Reshaping an antibody against an archaeal UPF0147 protein

The starting design is an antibody Fv that sits against the helices of UPF0147 protein JW945_06065, from a Methanomicrobia archaeon, mostly through its heavy-chain loops. All structures and binding effects here are computed, not measured.

Target: MEPADKDEVVHRCIEMLDEILGDTTVPRNLRRSAGELKDQLLNDEESLAMRVASVISDFDDLSSNPNTPAHTRAQIWSIVSQLETISGED

Starting design: VH: QVQLVQSGAEVKKPGASVKVSCKASGYPFTFYAMSWVRQAPGQGIEWMGWIAPKIGQANYAQKVQGRVTMTTDRSTSTAYMDLRSLRSDDTAVYYCARGLAYYNSRGWFTEGPFVWGQGTTVTVSS VL: DVVMTQSPLSLPVTLGQPASISCRSSQSLLNSNGPNYINWFQQRPGQSPRRLIYKTSNRSSGVPDRFSGSGSGTDFTLKISRVEAEDVGFYYCMQASGKRWTFGGGTKVEIK

Co-folded model of the target and the binder:
């Protein structure tokens, strides 16, 4: 995958995280988690591979949790699935 | 490497059901959408539906809504398509196809399926 | 559902010449924050379909640069800059916005 393609995926995931952050129908703890994961994904002191793996690890189980609102589960799954496409070495 | 291997050909009578399997390997199964499409002899491609394995959401084409069920078994990395009340015009090659689907405030989008199974011929005849 | 109409249905072409396939949607597919979600597939005789183009204009890995996609709103085009013998087959567009996705009816490309 070209570096520009990886940057596009990251940018899109940031936009999706921002949508979660601004959605008051999402429980406060999930909005806080989205903010932390956004910060982690933007942390340029770590490799992209490390940032992506960490976000996938923290976010994956929330996508199947029945207590998470259905639209939020879809958003979370979508973020994780896209990040998986660019996971691996820098 | 990424592979989708489908179950073998089926011959059915009108009114029966068919369940086609699609065993996936070489990728993290639950992170990708699985689509099902079909192609009748000499005809174009018809999308039937897709399923998001991790969240359990399935979406079906209007033409088959009510007759089709798509499921997955995450422990075997296998997707299934169950089509009921078969008619002769359900005779087709059925494909599973892996793609990427994502959801935002505007709804669902896909970059289209890009890994395809080998196809399963289903023949419905009296 | 969104209806995708392809033209022409049959496209006889001369080797080395350009070819163009049109796809029109029954309603606008504009996305305010991104490209229209139109995909193009090639199906060679006896084979499974192969994705050529995604998100209107992005070539899939391994697809030659003689293939290009363009369009916006309701009108979309797949172009082959110089047709080769291996390009014979059927071509399908697909709209992929929303939860119900639809294919165009297909265009048969053949060498005349």
């Amino acid at each position: 995958m070209e570096p520009a393609d990886k940057d596009e995926v990251v940018h899109r995931c940031i936009e999706m995280l921002d949508e979660i952050l601004g959605d008051t129908t999402v429980p406060r703890n999930l909005r806080r988690s989205a903010g932390e994961l956004k910060d982690q994904l933007l942390n340029d002191e770590e490799s992209l591979a490390m940032r992506v793996a960490s976000v996938i690890s923290d976010f994956d189980d929330l996508s199947s949790n029945p207590n998470t609102p259905a639209h939020t589960r879809a958003q979370i799954w979508s973020i994780v699935s896209q990040l998986e496409t660019i996971s691996g070495e820098d | 490497q990424v592979q989708l291997v489908q179950s073998g050909a089926e011959v059915k009578k009108p009114g029966a059901s068919v369940k086609v399997s699609c065993k996936a390997s070489g990728y993290p199964f639950t992170f990708y959408a699985m689509s099902w499409v079909r192609q009748a002899p000499g005809q174009g491609i018809e999308w039937m539906g897709w399923i998001a394995p991790k969240i359990g959401q399935a979406n079906y084409a209007q033409k088959v809504q009510g007759r089709v069920t798509m499921t997955t078994d995450r422990s075997t990395s296998t997707a299934y398509m169950d089509l009921r009340s078969l008619r002769s015009d359900d005779t087709a090659v059925y494909y599973c196809a892996r793609g990427l689907a994502y959801y935002n405030s505007r709804g669902w989008f896909t970059e289209g399926p890009f890994v395809w199974g080998q196809g399963t011929t289903v023949t419905v005849s009296s | 559902d969104v209806v995708m109409t392809q033209s022409p249905l049959s496209l006889p072409v001369t080797l080395g010449q350009p070819a163009s396939i049109s796809c029109r949607s029954s309603q606008s597919l504009l996305n305010s924050n991104g490209p229209n979600y139109i995909n193009w597939f090639q199906q060679r005789p006896g084979q499974s379909p192969r994705r050529l183009i995604y998100k209107t204009s992005n070539r899939s890995s391994g697809v030659p640069d003689r293939f290009s996609g363009s369009g916006s709103g309701t009108d979309f085009t797949l172009k082959i800059s110089r047709v080769e013998a291996e390009d014979v087959g059927f071509y399908y567009c697909m709209q992929a916005s929303g939860k119900r996705w639809t294919f165009g009816g297909g265009t048969k490309v053949e060498i005349k």

Numbering is sequential along each chain. Heavy Ala52, Lys54, Ile55, Ala101 and Trp108 gather around target Trp77, while CDR-H1 covers target Val80, Ser81, Glu84 and Thr85. Salt bridges join heavy Lys54 to target Asp60, heavy Glu111 to target Arg12, and light Lys55 to target Glu8. Each variant is compared with the parent sequence, the best design so far, and only improvements carry forward.

What does heavy P28N/F31L do to binding?

Result: Predicted binding is about the same. Heavy Asn28 gives up proline's contact with target Glu84. Heavy Leu31 still touches target Ser81 and Glu84 but, unlike phenylalanine, misses Val80. The pair seems tolerated despite the thinner packing.

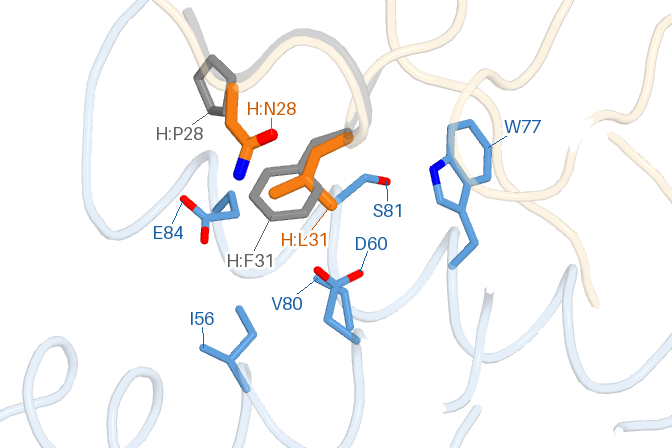
Heavy P28N/F31L near target Val80, Ser81 and Glu84, with old side chains gray, new ones orange and target residues blue. Here and below, any dashes link polar atoms that lie close in one sampled model; the text counts only contacts that most of the models share.

Does heavy P53Y/Y102E disrupt association with the target?

Result: Yes, modelled association suffers severely. Heavy Pro53 grazes target Trp77 in the parent, and heavy Tyr102 rests on target Gln82. The variant cannot be placed reliably, so a reshaped loop or lost aromatic packing are only possible explanations.

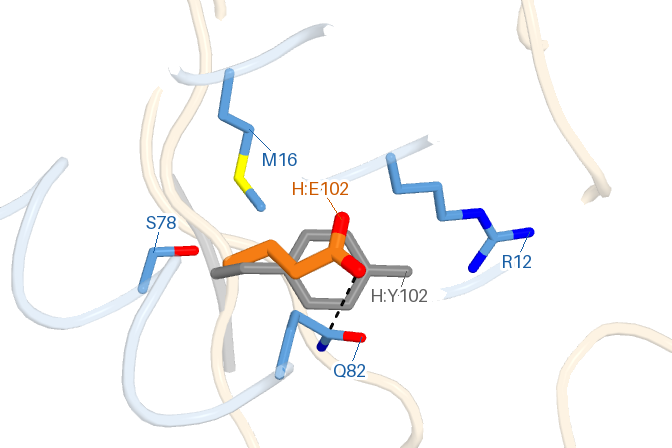
Heavy Y102E with target Arg12, Met16, Ser78 and Gln82.

Should heavy P28R/N104L go into affinity maturation?

Result: Yes, it is predicted to boost binding. Heavy Arg28 turns a packing contact with target Glu84 into a salt bridge. Where asparagine only brushes target Glu19, heavy Leu104 lies against target Glu15 and Met16, and heavy Tyr102 now meets that methionine too. Charge pairing and hydrophobic burial may both help. Both replacements enter the parent sequence.

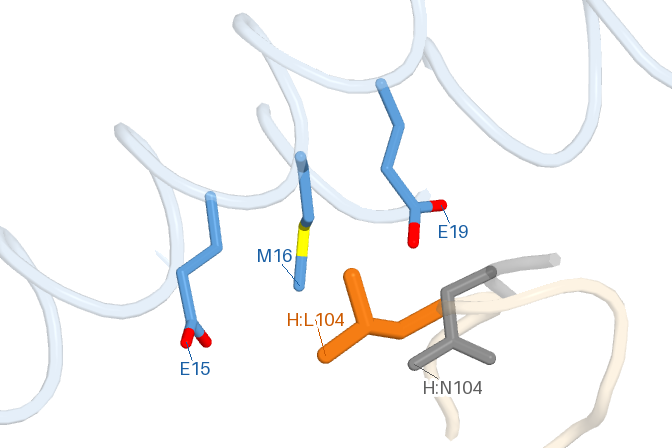
Heavy N104L with target Glu15, Met16 and Glu19.

How does heavy A52V/E111D affect binding?

Result: Predicted binding falls. Heavy Asp111 keeps the salt bridge to target Arg12, but heavy Val52 loses alanine's contact with target Trp77 and the antibody shifts. Accommodating a branched side chain or a shorter acid may force that movement.

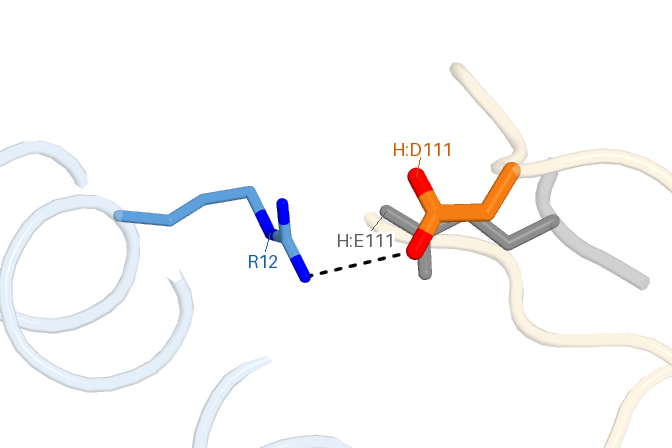
Heavy E111D with target Arg12.

Does heavy L104R/S105A disrupt association?

Result: No, computed association is essentially unchanged. Heavy Arg104 stays on target Met16 and forms salt bridges with target Glu15 and Glu19, but approaches the like-charged target Arg12. Heavy Ala105 keeps the backbone hydrogen bond to target Glu19 while losing serine's side-chain bond. Gains and costs may cancel.

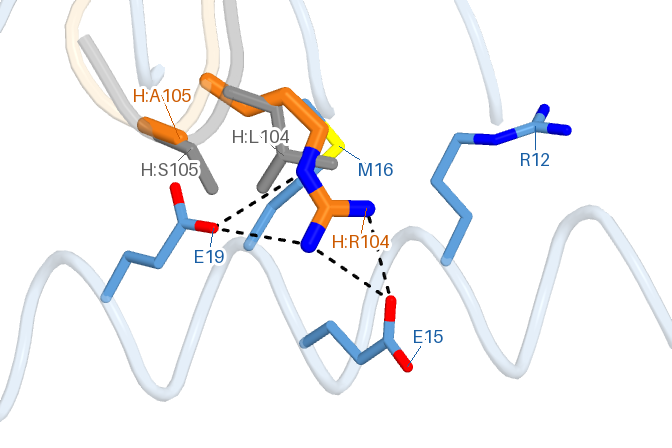
Heavy L104R/S105A with target Arg12, Glu15, Met16 and Glu19.

Is heavy Y32S/R98Y worth carrying forward?

Result: No, it is expected to undermine binding badly. Heavy Tyr32 covers target Glu84 and Thr85, whereas serine merely skims target Trp77 and Ser81. Heavy Tyr98 reaches target Met1, replacing an arginine with no steady target partner. The lost ring may matter, or the arginine may support the loops internally.

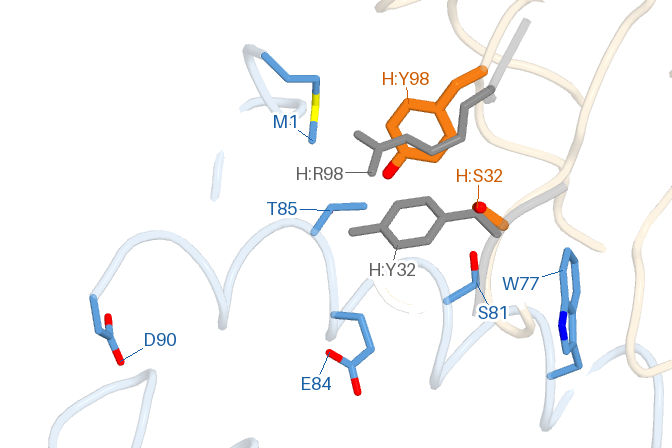
Heavy Y32S/R98Y with target Met1, Trp77, Ser81, Glu84 and Thr85.

What happens to binding with heavy L100R/F114E?

Result: Modelled binding is reduced. Heavy Arg100 preserves leucine's packing against target Thr85 and adds a hydrogen bond, while heavy position 114 has no stable target contact either way. Elsewhere, contacts with target Glu15, Asp60 and Ser64 drop away, suggesting that the new charges unsettle the fit.

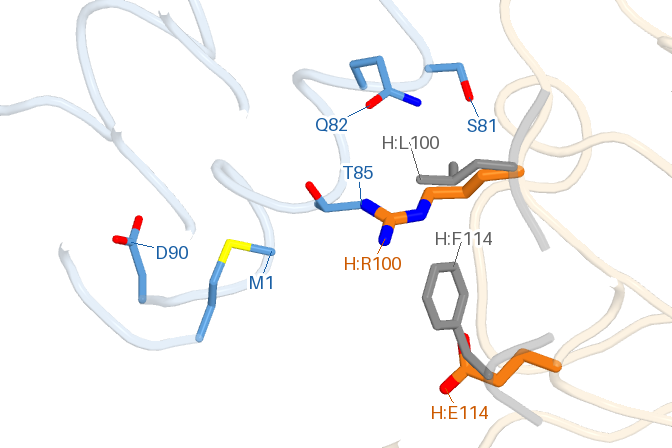
Heavy L100R/F114E with target Ser81, Gln82 and Thr85.

Does heavy S105M/F114L disrupt association?

Result: Yes, predicted association is far weaker. Heavy Met105 loses both of serine's hydrogen bonds to target Glu19, and the antibody changes position. Heavy Leu114, like the phenylalanine, has no lasting target contact. Methionine may be too bulky here, though an indirect effect of the leucine is possible.

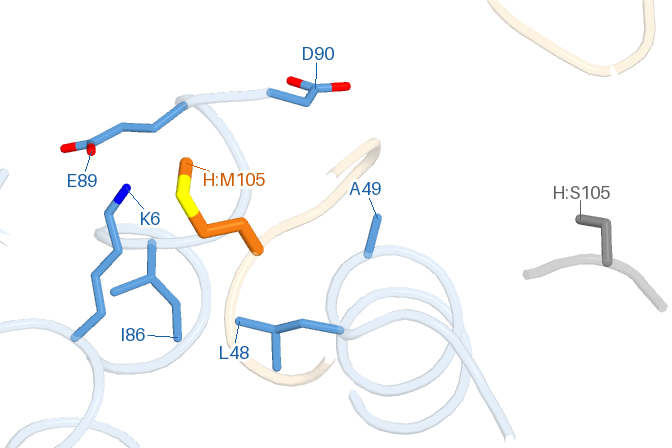
Heavy S105M, with the parent overlaid on the new pose, near target Lys6, Leu48, Ala49 and Ile86.

Should heavy R98H/L100R go into affinity maturation?

Result: No, it is predicted to weaken binding. Heavy position 98 still has no steady partner, and heavy Arg100 adds hydrogen bonds to target Ser81 while staying on Thr85. However, heavy Phe31 leaves target Asp60 and heavy Tyr32 leaves target Glu84. In both variants with this arginine, new hydrogen bonds come with lost packing elsewhere.

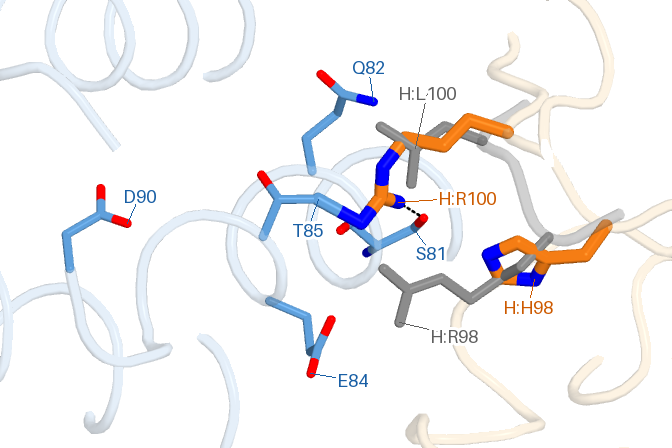
Heavy R98H/L100R with target Ser81, Gln82, Glu84 and Thr85.

What does heavy S105K/W108N do to binding?

Result: Computed binding drops sharply. The replacements remove the hydroxyl that bonds to target Glu19 and the large ring covering target Ala74 and Trp77. Either loss could matter, but no dependable pose emerges to show the new contacts.

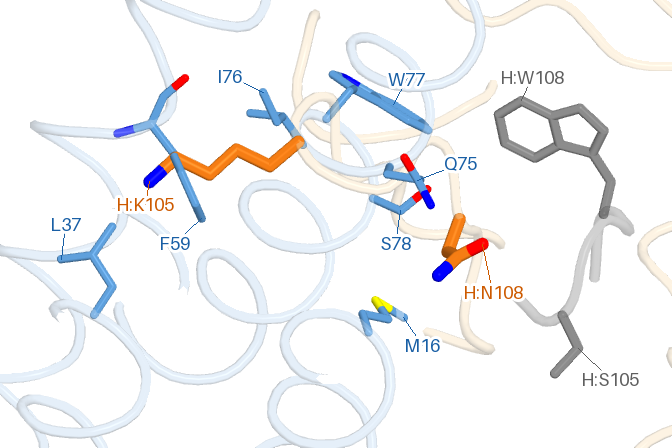
Heavy S105K/W108N, overlaid on the parent's pose, with target Met16, Gln75, Trp77 and Ser78.

Does heavy Y103N with light Y37R disrupt association?

Result: Yes, modelled association is much poorer. In the parent, heavy Tyr103 lies on target Ala74 and Gln75 and makes a backbone hydrogen bond to target Ser78, while light Tyr37 has no consistent target contact. Asparagine probably cannot cover the same surface, although the variant's placement is too uncertain to tell.

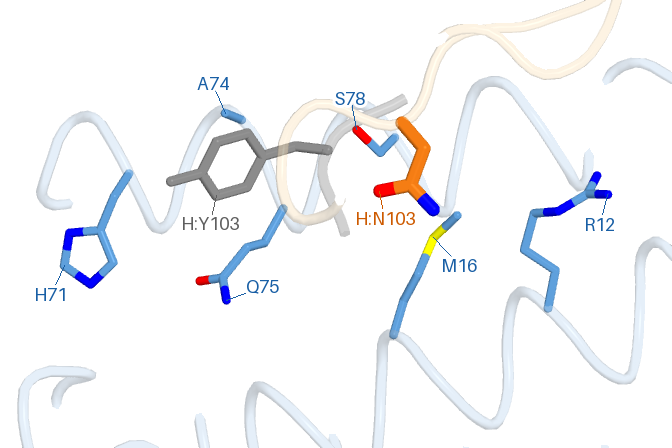
Heavy Y103N, overlaid on the parent's pose, with target Ala74, Gln75 and Ser78.

Is heavy K54A/A101M worth carrying forward?

Result: No, it is expected to lower affinity. Both positions still touch target Trp77, but heavy Ala54 cannot make lysine's salt bridge to target Asp60 or its hydrogen bond to target Ser64. Heavy Arg28 switches from target Glu84 to Asp60, so one positive charge is perhaps left to do the work of two.

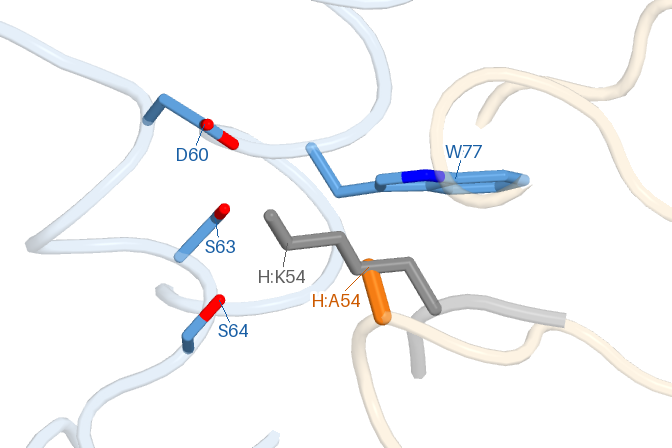
Heavy K54A with target Asp60, Ser63, Ser64 and Trp77.

How does heavy L100F/S105G affect binding?

Result: Predicted binding declines. Heavy Phe100 extends leucine's contact with target Thr85 to Ser81 and Gln82, while heavy Gly105 retains only the backbone bond to target Glu19. The broader packing brings no net benefit, and the contacts do not settle why.

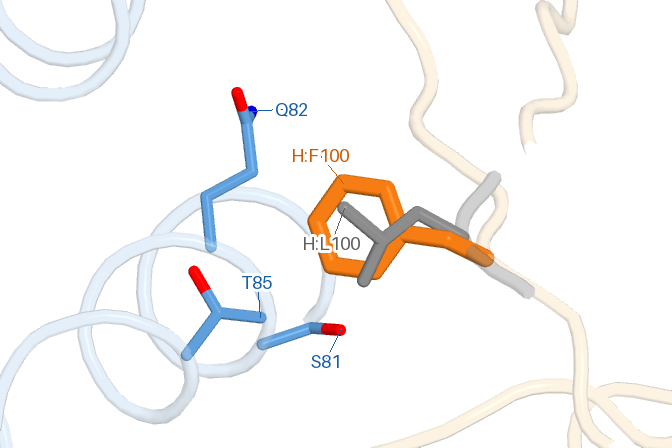
Heavy L100F with target Ser81, Gln82 and Thr85.

Does heavy S105G with light Y54L disrupt association?

Result: No, association is predicted to improve, and both replacements join the parent sequence. Heavy Gly105 again keeps just the backbone bond to target Glu19. Light Leu54, in the framework, gives up tyrosine's hydrogen bond to target Asp5, and heavy Lys54 loses its bond to target Ser64. These losses do not explain the gain. Since the same glycine fares worse alongside heavy L100F, its companion replacement appears to matter.

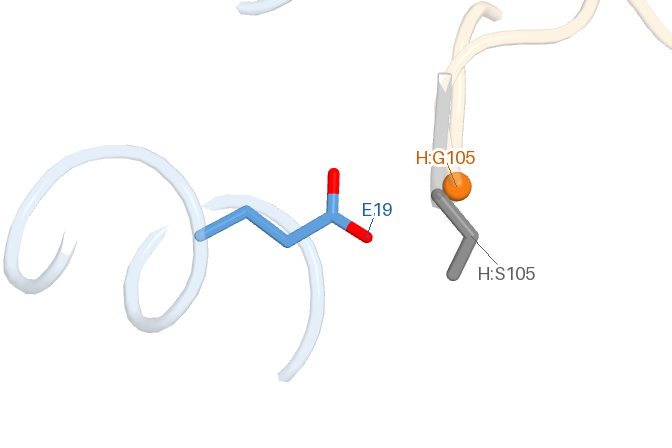
Heavy S105G with target Glu19.

Should heavy F31A/A52V go into affinity maturation?

Result: No, it weakens computed binding. In this parent, heavy Phe31 spans target Ile56, Asp60, Val80 and Glu84. Alanine keeps only the last, plus a backbone bond to target Ser81. Heavy Val52 stays against target Trp77 this time, so the missing ring is a plausible cause, though valine may contribute.

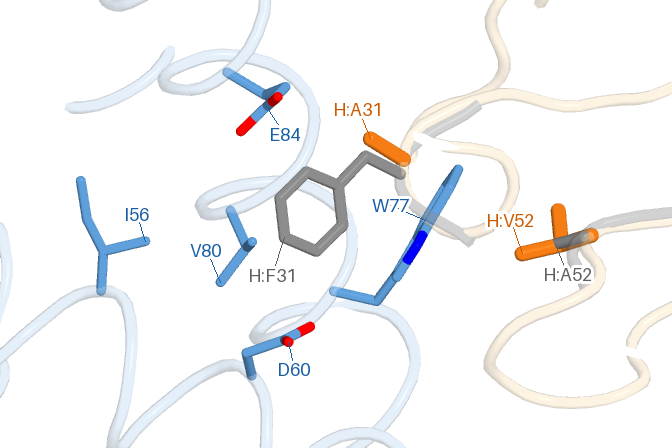
Heavy F31A/A52V with target Ile56, Asp60, Trp77, Val80 and Glu84.

What happens to binding with heavy T30D/E111D?

Result: Modelled binding is reduced. Heavy Asp30 preserves the backbone bond to target Trp77, but heavy Asp111 loses the salt bridge to target Arg12, and heavy Phe31 slips off target Ile56. One carbon shorter than glutamate, aspartate may reach that arginine less reliably.

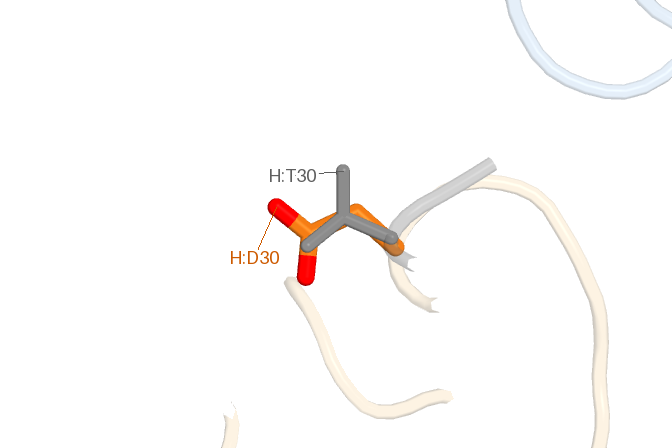
Heavy T30D, with no target residue near enough to be drawn.

Does heavy F31A/Y103F disrupt association?

Result: Yes, predicted association weakens. Heavy Phe103 reproduces tyrosine's contacts with target Ala74, Gln75 and Ser78, whereas heavy Ala31 again lets go of target Ile56, Asp60 and Val80. That points toward the alanine without isolating it.

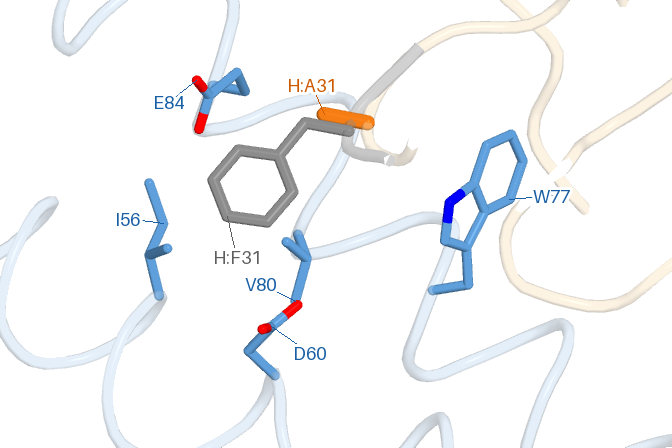
Heavy F31A with target Ile56, Asp60, Val80 and Glu84.

The best design overall carries heavy P28R/N104L/S105G and light Y54L. Its predicted binding is far better than the starting design's, with moderate confidence in the modelled interface.

Final design: VH: QVQLVQSGAEVKKPGASVKVSCKASGYRFTFYAMSWVRQAPGQGIEWMGWIAPKIGQANYAQKVQGRVTMTTDRSTSTAYMDLRSLRSDDTAVYYCARGLAYYLGRGWFTEGPFVWGQGTTVTVSS VL: DVVMTQSPLSLPVTLGQPASISCRSSQSLLNSNGPNYINWFQQRPGQSPRRLILKTSNRSSGVPDRFSGSGSGTDFTLKISRVEAEDVGFYYCMQASGKRWTFGGGTKVEIK

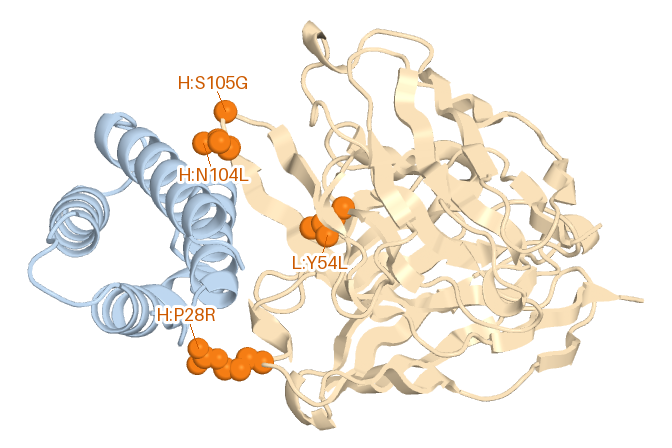
The final complex, with the target pale blue, the binder pale orange and side chains that differ from the start as orange spheres.

What does this target want from a binder? Because the replacements come in pairs, individual preferences remain inferences. The predictions favor broad packing around target Ala74 and Trp77, supplied by heavy Ile55, Tyr103 and Trp108 alongside small heavy Ala52 and Ala101. They also favor a substantial hydrophobic side chain at heavy 31 and aromatic rings at heavy 32 and 102. Heavy 104 suits a side chain that reaches target Met16, either leucine or apparently arginine, and heavy 105 a small residue that preserves the backbone bond to target Glu19.

Around that core, the favored design pairs charges: heavy Arg28 with target Glu84, heavy Lys54 with target Asp60, heavy Glu111 with target Arg12, and light Lys55 with target Asp5 and Glu8. The predictions argue against trading interface rings for small or polar residues, shortening heavy Lys54 or Glu111, and adding bulk at heavy 52, 100 or 105, even where the larger side chain makes extra contacts.